# Design review: a minibinder against a Pseudomonadota lysozyme

The binder covers a patch of this lysozyme where a helix presents a tryptophan and a leucine among charged and polar side chains. The patch extends over neighbouring loops to a second short helical stretch bearing a glutamine and a lysine.

Target sequence: MNYKKMTRIGFIAVHCSATPGTSVNIGASDIRQWHRKLGWRDIGYHYVIKRDGTVEKGRPDDMPGAHEPKINSQSIAVCLVGGSPPIGSPEQKKGLGENNYTSAQWASLKKLVTELHAKHPNAVVLGHRDVPGVRKACPSFDVKPWWAENKPQ

Starting binder, 92 residues: QRVNRERFRRQFVRNVDENYPGVDAEEALEFLEEYIYEMEEALEEGTITREEALERLLIFGALLLPPGGPIPDWLYELVARFAARSPSFLLQ

Folding the sequences together gives this model.
Amino acid sequence: MNYKKMTRIGFIAVHCSATPGTSVNIGASDIRQWHRKLGWRDIGYHYVIKRDGTVEKGRPDDMPGAHEPKINSQSIAVCLVGGSPPIGSPEQKKGLGENNYTSAQWASLKKLVTELHAKHPNAVVLGHRDVPGVRKACPSFDVKPWWAENKPQ
Amino acid sequence: QRVNRERFRRQFVRNVDENYPGVDAEEALEFLEEYIYEMEEALEEGTITREEALERLLIFGALLLPPGGPIPDWLYELVARFAARSPSFLLQ
């Protein structure tokens, strides 16, 4: 696939799939299929963390993402499978998120973001909802405080 | 079965047109129907359950709708209604 390589990574952006915690078999292949049917060249994220903690590759790390227009060309996007209340619940109908990630996902997220930040030490680690103008619950928890507590030092 | 699919299609297009004027409802429906076909194949192969297929249908349906937010009530209700009325909705 031909693409203009990213030359600088300013952000490590954490997303969720906005799926219920009970949707245990969703992975990169499902999300890639969804995104390709929407006309995208490939899955919009660089990494997907499944409910069991498995880390799957999405786009090559030097390929611009398709996850948030404002930062696509200067970010690595990590997607946690989950982040939605049960389908049909009052919370889901109100547009609320749910912090429902597994212990395995938290461990994988910490390891992966640490490795990515080591490669890109000037990158800001943030959540999708931290991007100016975004009105979503994604990724259903506050990434900046989480990173402050979990980054090495 | 055939009548239910036609009703599903009409109601989907109607809701998209009413709520998302920037979305080509017929094009969105074409993507959704292709996805339904693929889910039906996966069901026949036994690689997913019917409940998993319906859940993926809701997730994918919502991805066709900007701005990507929670699954809208009308989509949830549409899929649930047709799933309850037609056990073969996602079967050939």
């Amino acid at each position: 696939m031909n693409y203009k390589k990213m030359t600088r990574i300013g952000f490590i952006a954490v997303h969720c799939s906005a799926t219920p915690g009970t949707s245990v078999n969703i992975g990169a292949s499902d999300i890639r299929q969804w995104h390709r049917k929407l006309g995208w060249r490939d899955i919009g994220y660089h990494y997907v963390i499944k409910r069991d903690g498995t880390v799957e590759k999405g786009r090559p790390d030097d390929m611009p993402g398709a996850h948030e227009p404002k930062i696509n060309s200067q970010s690595i996007a990590v997607c946690l499978v989950g982040g939605s209340p049960p389908i049909g619940s009052p919370e889901q109908k109100k547009g609320l998120g749910e912090n429902n990630y597994t212990s395995a996902q938290w461990a994988s997220l910490k390891k992966l973001v640490t490795e990515l930040h080591a490669k890109h030490p000037n990158a800001v680690v943030l959540g999708h909802r931290d991007v100016p103008g975004v009105r979503k619950a994604c990724p259903s928890f506050d990434v900046k405080p989480w990173w402050a507590e979990n980054k090495p030092q | 079965q055939r009548v239910n699919r036609e009703r599903f299609r009409r109601q989907f297009v109607r809701n998209v047109d009413e709520n998302y004027p920037g979305v080509d409802a017929e094009e969105a429906l074409e993507f959704l129907e292709e996805y339904i076909y693929e889910m039906e194949e996966a069901l026949e192969e036994g690689t997913i359950t019917r409940e998993e297929a319906l859940e993926r249908l809701l997730i994918f349906g919502a991805l066709l709708l900007p701005p990507g937010g929670p699954i809208p009530d009308w989509l949830y209700e549409l899929v649930a209604r047709f799933a309850a009325r037609s056990p073969s909705f996602l079967l050939q």

Initially, the binder's second and third helices face target Asp30, Gln33, Trp34, Lys37 and Leu38, with the third also reaching loop residues including Thr19, Asn25 and Ile87. The following loop and fourth helix lie near target Gln92 and Lys93. All structures and binding effects here are computed predictions; none come from measurements.

## Trial 1: P67E

The way I see it, P67E is a non-event for predicted binding. Binder Pro67 sits in a loop and has no consistent contact with the target. The glutamate variant cannot be placed with confidence, so its contacts are unknown. The starting design remains the running best.

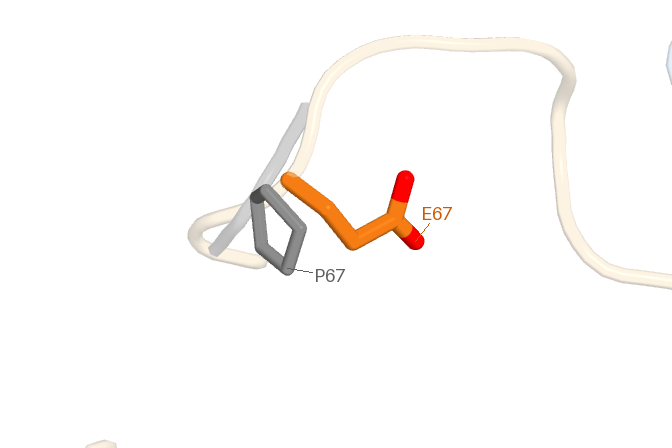
P67E, with no target residue near enough to draw; close-ups show the old side chain in gray, the new in orange and target residues in blue. Throughout, dashed lines are the polar contacts of just the one model drawn; the text counts only contacts that most of the models share.

## Trial 2: E38L

With E38L, the binder is predicted to bind the target less readily. Binder Glu38, in the second helix, hydrogen-bonds to target Gln33 and forms a salt bridge with target Lys37. A leucine side chain can do neither, which probably explains the loss, though the variant's placement is uncertain. Glu38 stays.

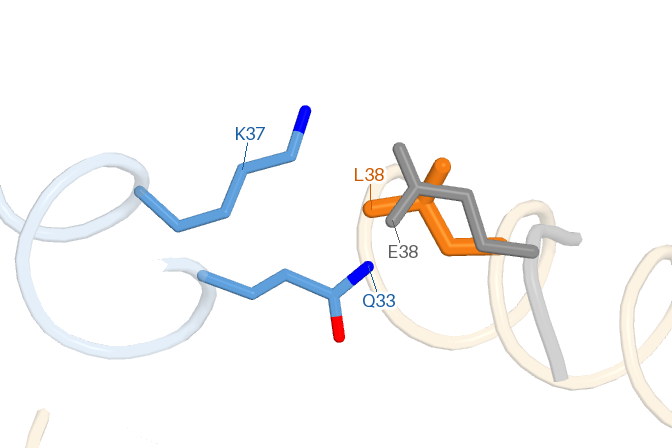
E38L beside target Gln33 and Lys37.

## Trial 3: E38D

E38D gives a binder predicted to be tighter than the running best. Aspartate keeps both the hydrogen bond to target Gln33 and the salt bridge to target Lys37, so the contacts alone do not explain the gain. Being one methylene shorter, it may hold the same partners with less flexibility to give up. E38D is carried forward.

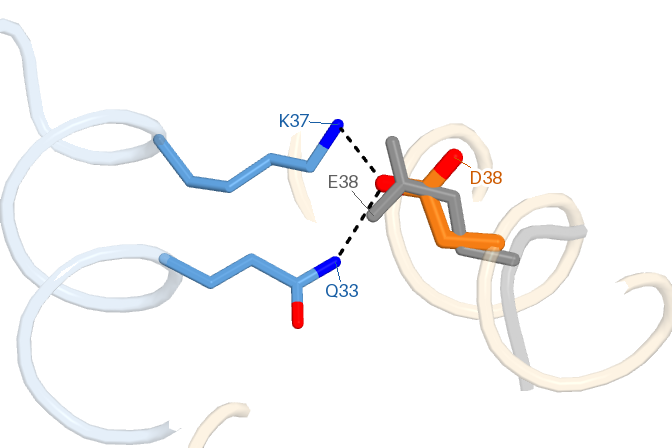
E38D beside target Gln33 and Lys37.

## Trial 4: P67E

P67E, now on the Asp38 background, is neutral for predicted binding. Proline and glutamate alike only graze target Lys136 from this binder loop, and the new charge forms no salt bridge. The running best is unchanged.

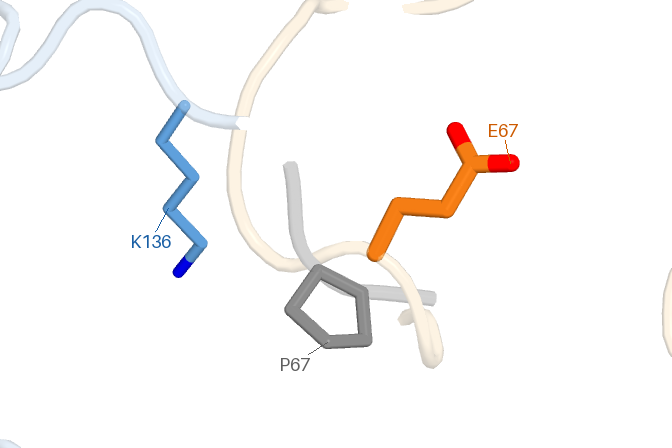
P67E near target Lys136.

## Trial 5: E52Q

In terms of predicted binding, E52Q makes the binder inferior to the running best. Binder Glu52, in the third helix, hydrogen-bonds to target Asn25. Glutamine has a similar shape but no charge, and may be a poorer acceptor here. No reliable model of the bound variant is available to check that idea. Glu52 stays.

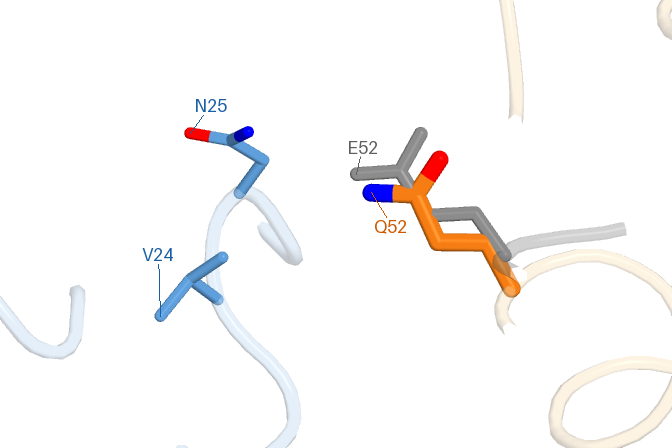
E52Q beside target Val24 and Asn25.

## Trial 6: I59W and P70T

I read I59W with P70T as a large loss for predicted binding. Binder Ile59, in the third helix, nestles against target Thr19 and Trp34, while binder Pro70 rests its loop against target Gln92, Lys93 and Gly95. Tryptophan may be too bulky for the first site, and threonine may loosen the loop. The variant has no dependable placement and neither mutation is isolated. Both are dropped.

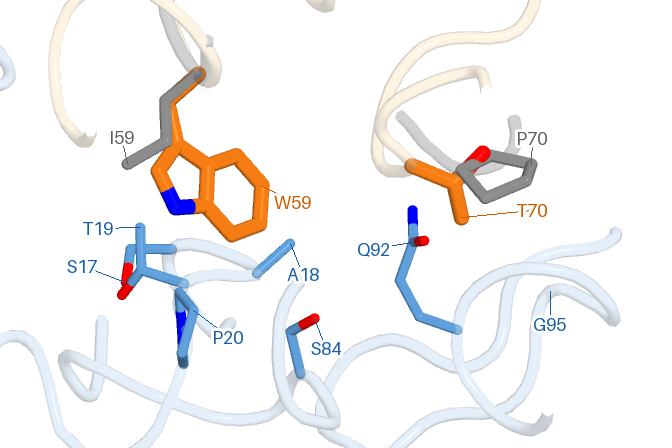
I59W and P70T laid onto the earlier design's pose, among target residues including Thr19, Pro20, Gln92 and Gly95.

## Trial 7: Y35E and M39E

Carrying Y35E and M39E, the binder is expected to bind far less readily. In its second helix, Tyr35 lies against target Gln33 and Trp34 and hydrogen-bonds to the latter, whereas Met39 only brushes target Gln33. Losing the aromatic ring seems the likelier cause, but two extra acids near binder Asp38 could also be costly. With the bound arrangement unresolved and the mutations paired, I cannot separate them. Neither is kept.

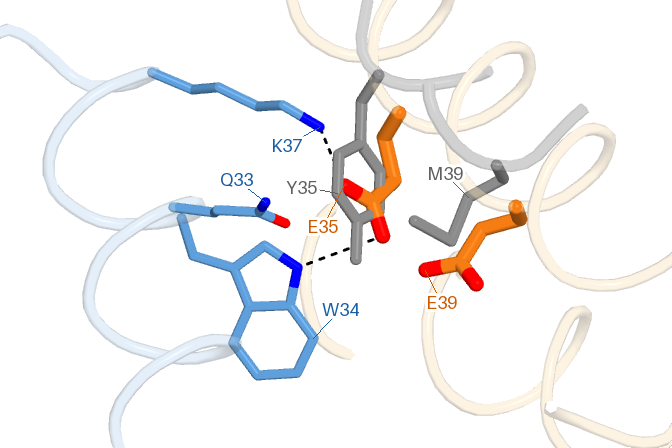
Y35E and M39E beside target Gln33, Trp34 and Lys37.

## Trial 8: R56M

R56M yields a far looser binder than the running best, according to the prediction. Binder Arg56, in the third helix, forms a salt bridge with target Asp30 and a hydrogen bond to the backbone of target Asn25. Methionine is long but has neither the charge nor the donors, the likely reason for the loss. Its own contacts cannot be assigned. Arg56 stays.

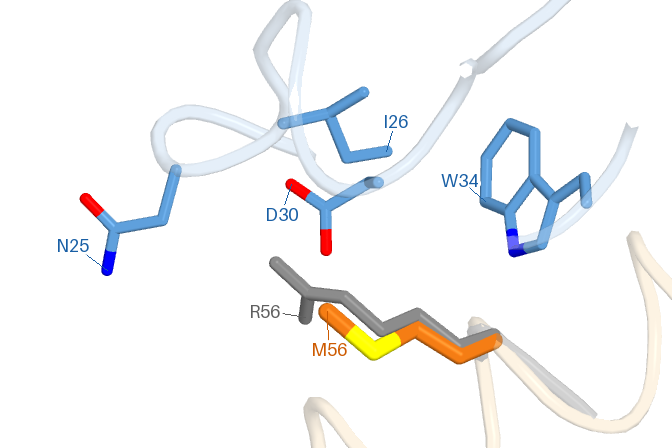
R56M laid onto the earlier design's pose, with target Asn25, Ile26, Asp30 and Trp34.

## Trial 9: F60M

F60M is strongly unfavorable for predicted binding. From the third helix, binder Phe60 presses against target Trp34, Lys37 and Leu38. Methionine is also hydrophobic, but a flexible chain is probably a poor substitute for a broad, rigid ring spanning these residues. The variant does not settle into a trustworthy model, and Phe60 stays.

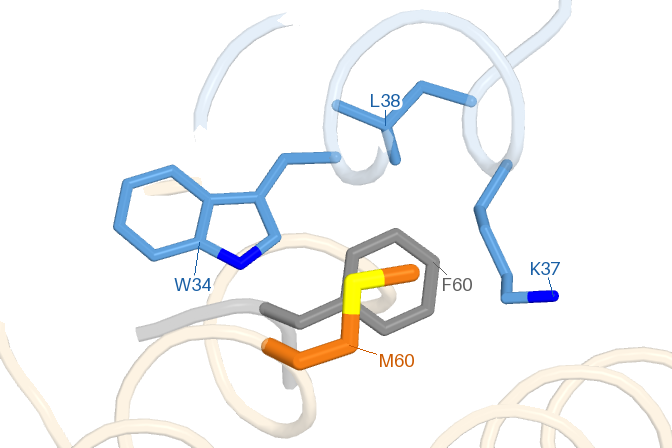
F60M beside target Trp34, Lys37 and Leu38.

## Trial 10: F31A

For binding the target, F31A is predicted to make the binder far superior to the running best. Binder Phe31, in the second helix, has only glancing contact with target Lys37 by this stage, as does the alanine. Elsewhere, binder Leu58 eases away from target Ile87. These contacts do not explain the gain, though removing a bulky ring might let the binder's helices sit more comfortably. F31A is carried forward.

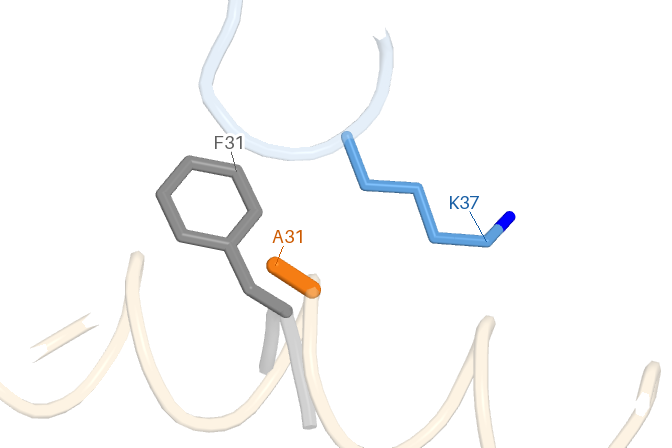
F31A near target Lys37.

## Trial 11: R56Q

To my eye, R56Q is a large loss for predicted binding. Unlike methionine, glutamine can donate hydrogen bonds, but it is shorter than arginine and cannot form the salt bridge to target Asp30. Again the placement is uncertain. Together, the two substitutions suggest that this binder position needs arginine's charge, and perhaps its reach to the backbone of target Asn25. Arg56 stays.

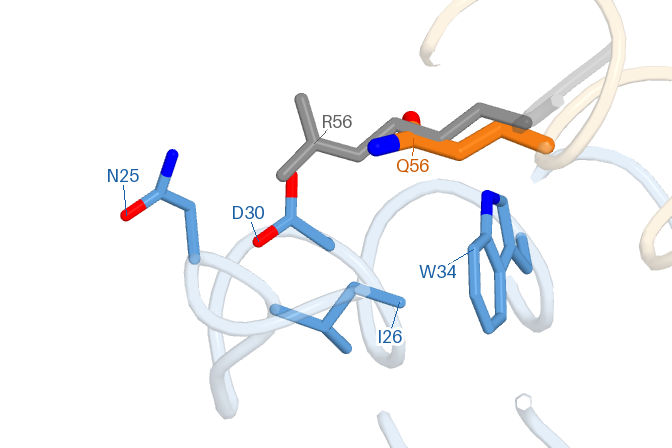
R56Q beside target Asn25, Ile26, Asp30 and Trp34.

## Trial 12: L58F and F60Y

With L58F and F60Y in its third helix, the binder is modelled to bind far less readily. Binder Phe58 makes fuller contact with target Ile87 than leucine does, but binder Ile71 loses its contact there. Binder Tyr60 keeps target Trp34 and Lys37 while losing Leu38.

New contacts do not compensate: binder Glu34 forms a salt bridge with target Lys37, and binder Tyr76 hydrogen-bonds to target Gln92 and leans on Lys93. The larger ring at 58 may crowd its neighbours, or the hydroxyl at 60 may suit a nonpolar site poorly. Neither mutation is isolated, and both are dropped.

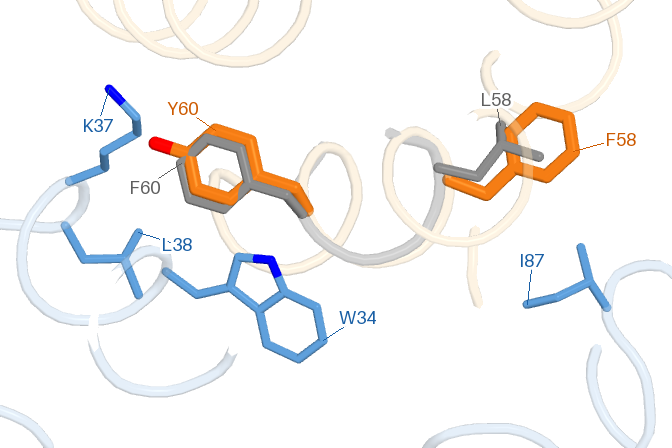
L58F and F60Y with target Trp34, Lys37, Leu38 and Ile87.

## Trial 13: D38E and D73E

D38E with D73E produces a binder predicted to be looser than the running best. Binder Glu38 retains the salt bridge to target Lys37 but loses the hydrogen bond to Gln33. In the fourth helix, binder Asp73 rests against target Lys93 and forms a salt bridge with it, whereas Glu73 hardly reaches it. Binder Glu34 gains a salt bridge to target Lys37, and binder Phe60 parts from target Leu38.

Both longer acids seem to fit less well, in line with Trial 3 for position 38, but their shares of the loss are unknown. Both aspartates stay.

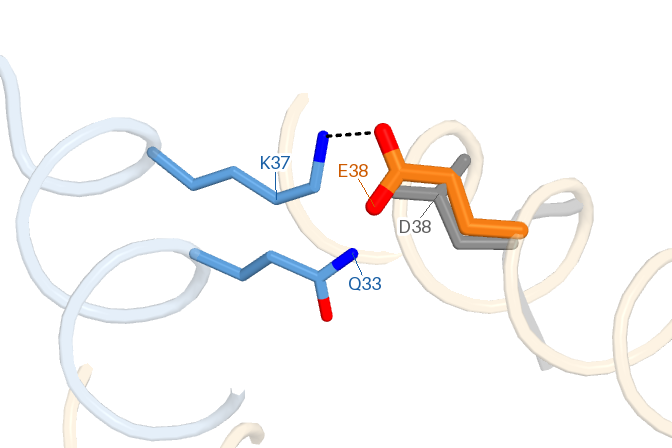
D38E beside target Gln33 and Lys37.

## Trial 14: I59D

I59D is strongly unfavorable for computed binding. It puts a charge where binder Ile59 meets target Thr19 and Trp34. Stripping water from a carboxylate without giving it a partner is expensive, which would account for the result, although the variant's position on the target is unresolved. Ile59 stays.

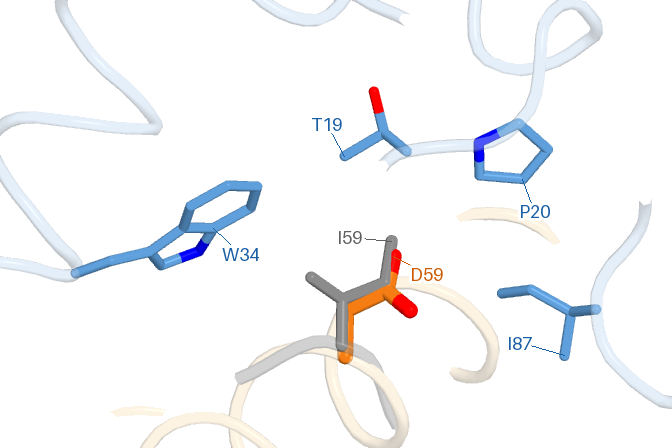
I59D laid onto the earlier design's pose, with target Thr19, Pro20, Trp34 and Ile87.

## Trial 15: L64P

In predicted binding, L64P leaves the binder far inferior to the running best. Binder Leu64, late in the third helix, makes a hydrophobic contact with target Leu38. Proline has less reach and lacks the backbone NH that helices rely on, so it may disturb both contact and helix. No convincing bound model emerges, and Leu64 stays.

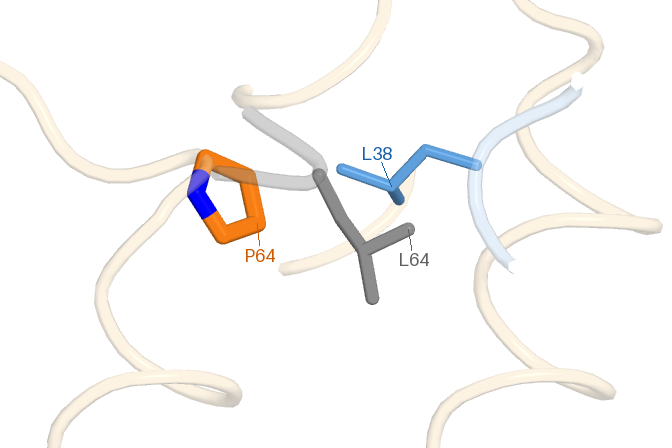
L64P beside target Leu38.

## Trial 16: P67E and Y76E

As I see it, P67E with Y76E is a gain for predicted binding. In the fourth helix, binder Glu76 preserves the tyrosine's contact with target Ile87 and adds a salt bridge to target Lys93. Binder Leu58 also regains its contact with target Ile87. Binder Glu67 makes no lasting contact, where proline grazes target Lys136.

The new salt bridge is a plausible explanation, since P67E alone is neutral on earlier backgrounds, but Y76E is not tested alone. Both mutations are carried forward.

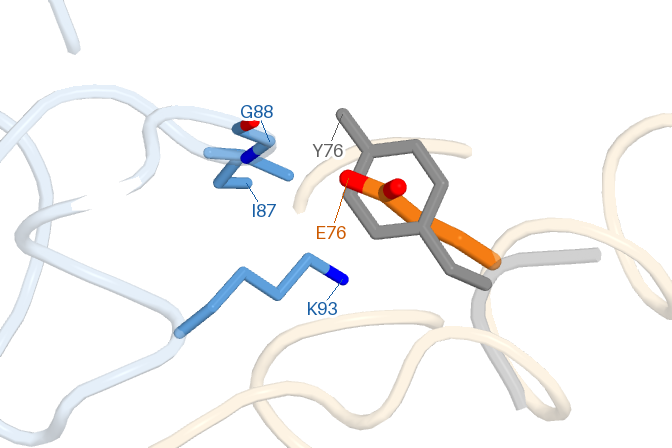
Y76E with target Ile87, Gly88 and Lys93.

## Trial 17: P66E

With P66E, the binder is expected to bind about as before. Neither proline nor glutamate at this binder loop position engages the target consistently. Binder Leu58 loses contact with target Ile87, and binder Phe60 with target Leu38, without an evident net cost. The running best keeps Pro66.

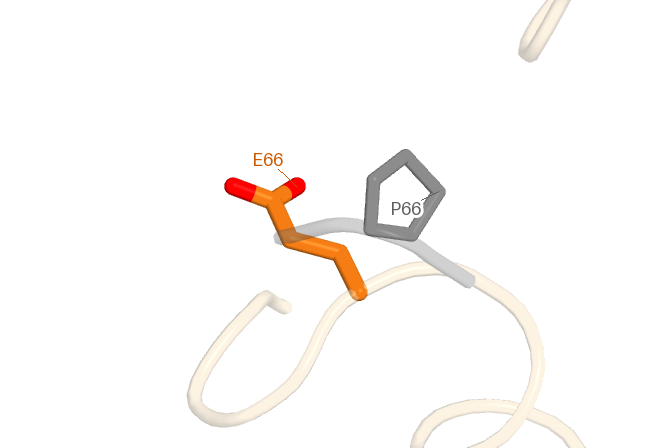
P66E, with no target residue near enough to draw.

## Trial 18: L64A

L64A gives a binder predicted to be looser than the running best. Binder Ala64 scarcely reaches target Leu38, and binder Leu58 loses its contact with target Ile87. Alanine suits a helix, so the loss suggests that leucine's hydrophobic bulk matters in itself. The larger loss with proline, on an earlier background, may reflect added backbone strain. Leu64 stays.

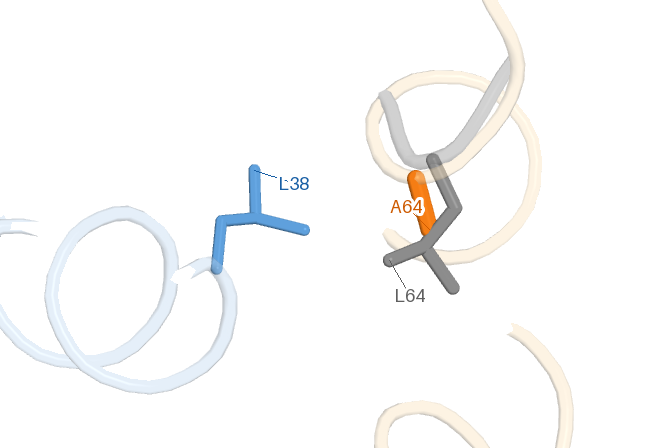
L64A beside target Leu38.

## The resulting design

The best design overall comes from Trial 16 and carries F31A, E38D, P67E and Y76E. Its predicted binding is far better than the starting design's, and its interface is modelled with confidence.

Final binder: QRVNRERFRRQFVRNVDENYPGVDAEEALEALEEYIYDMEEALEEGTITREEALERLLIFGALLLPEGGPIPDWLEELVARFAARSPSFLLQ

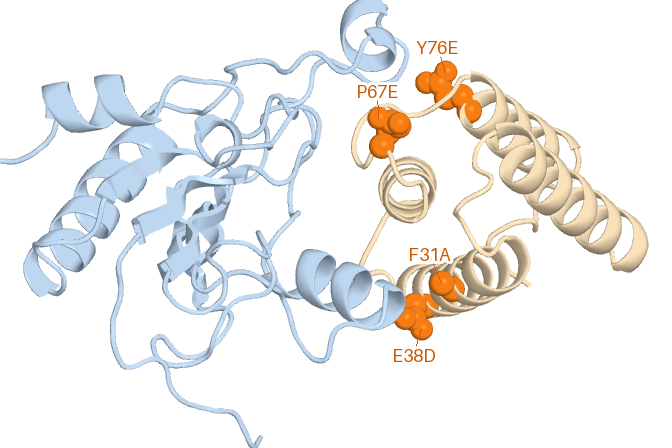
The whole final complex, with the target in pale blue, the binder in pale orange and side chains that differ from the start as orange spheres.

## What this target wants from a binder

The predictions favor a hydrophobic centre over target Trp34 and Leu38: isoleucine at binder position 59, phenylalanine at 60 and leucine at 64. Binder Tyr35 and Leu63 also cover target Trp34, though Tyr35 is changed only in a pair and Leu63 is untested.

Around that centre, they favor well-placed charges. Binder Arg56 meets target Asp30 and Asn25, and the short acid Asp38 meets target Gln33 and Lys37. Glutamate is preferred to glutamine at binder position 52, although its hydrogen bond is absent from the final model. Binder Asp73 and Glu76 both pair with target Lys93, with support only from paired mutations. Alanine is strongly favored over phenylalanine at binder position 31, for reasons the contacts leave open, while loop positions 66 and 67 tolerate glutamate.

The predictions argue against neutralizing binder positions 38, 52 or 56, placing a charge at 59, swapping the ring at 60 for a flexible chain, and putting alanine or proline at 64. Enlarging the central side chains also calls for caution, since both paired trials that do so are predicted to bind far worse.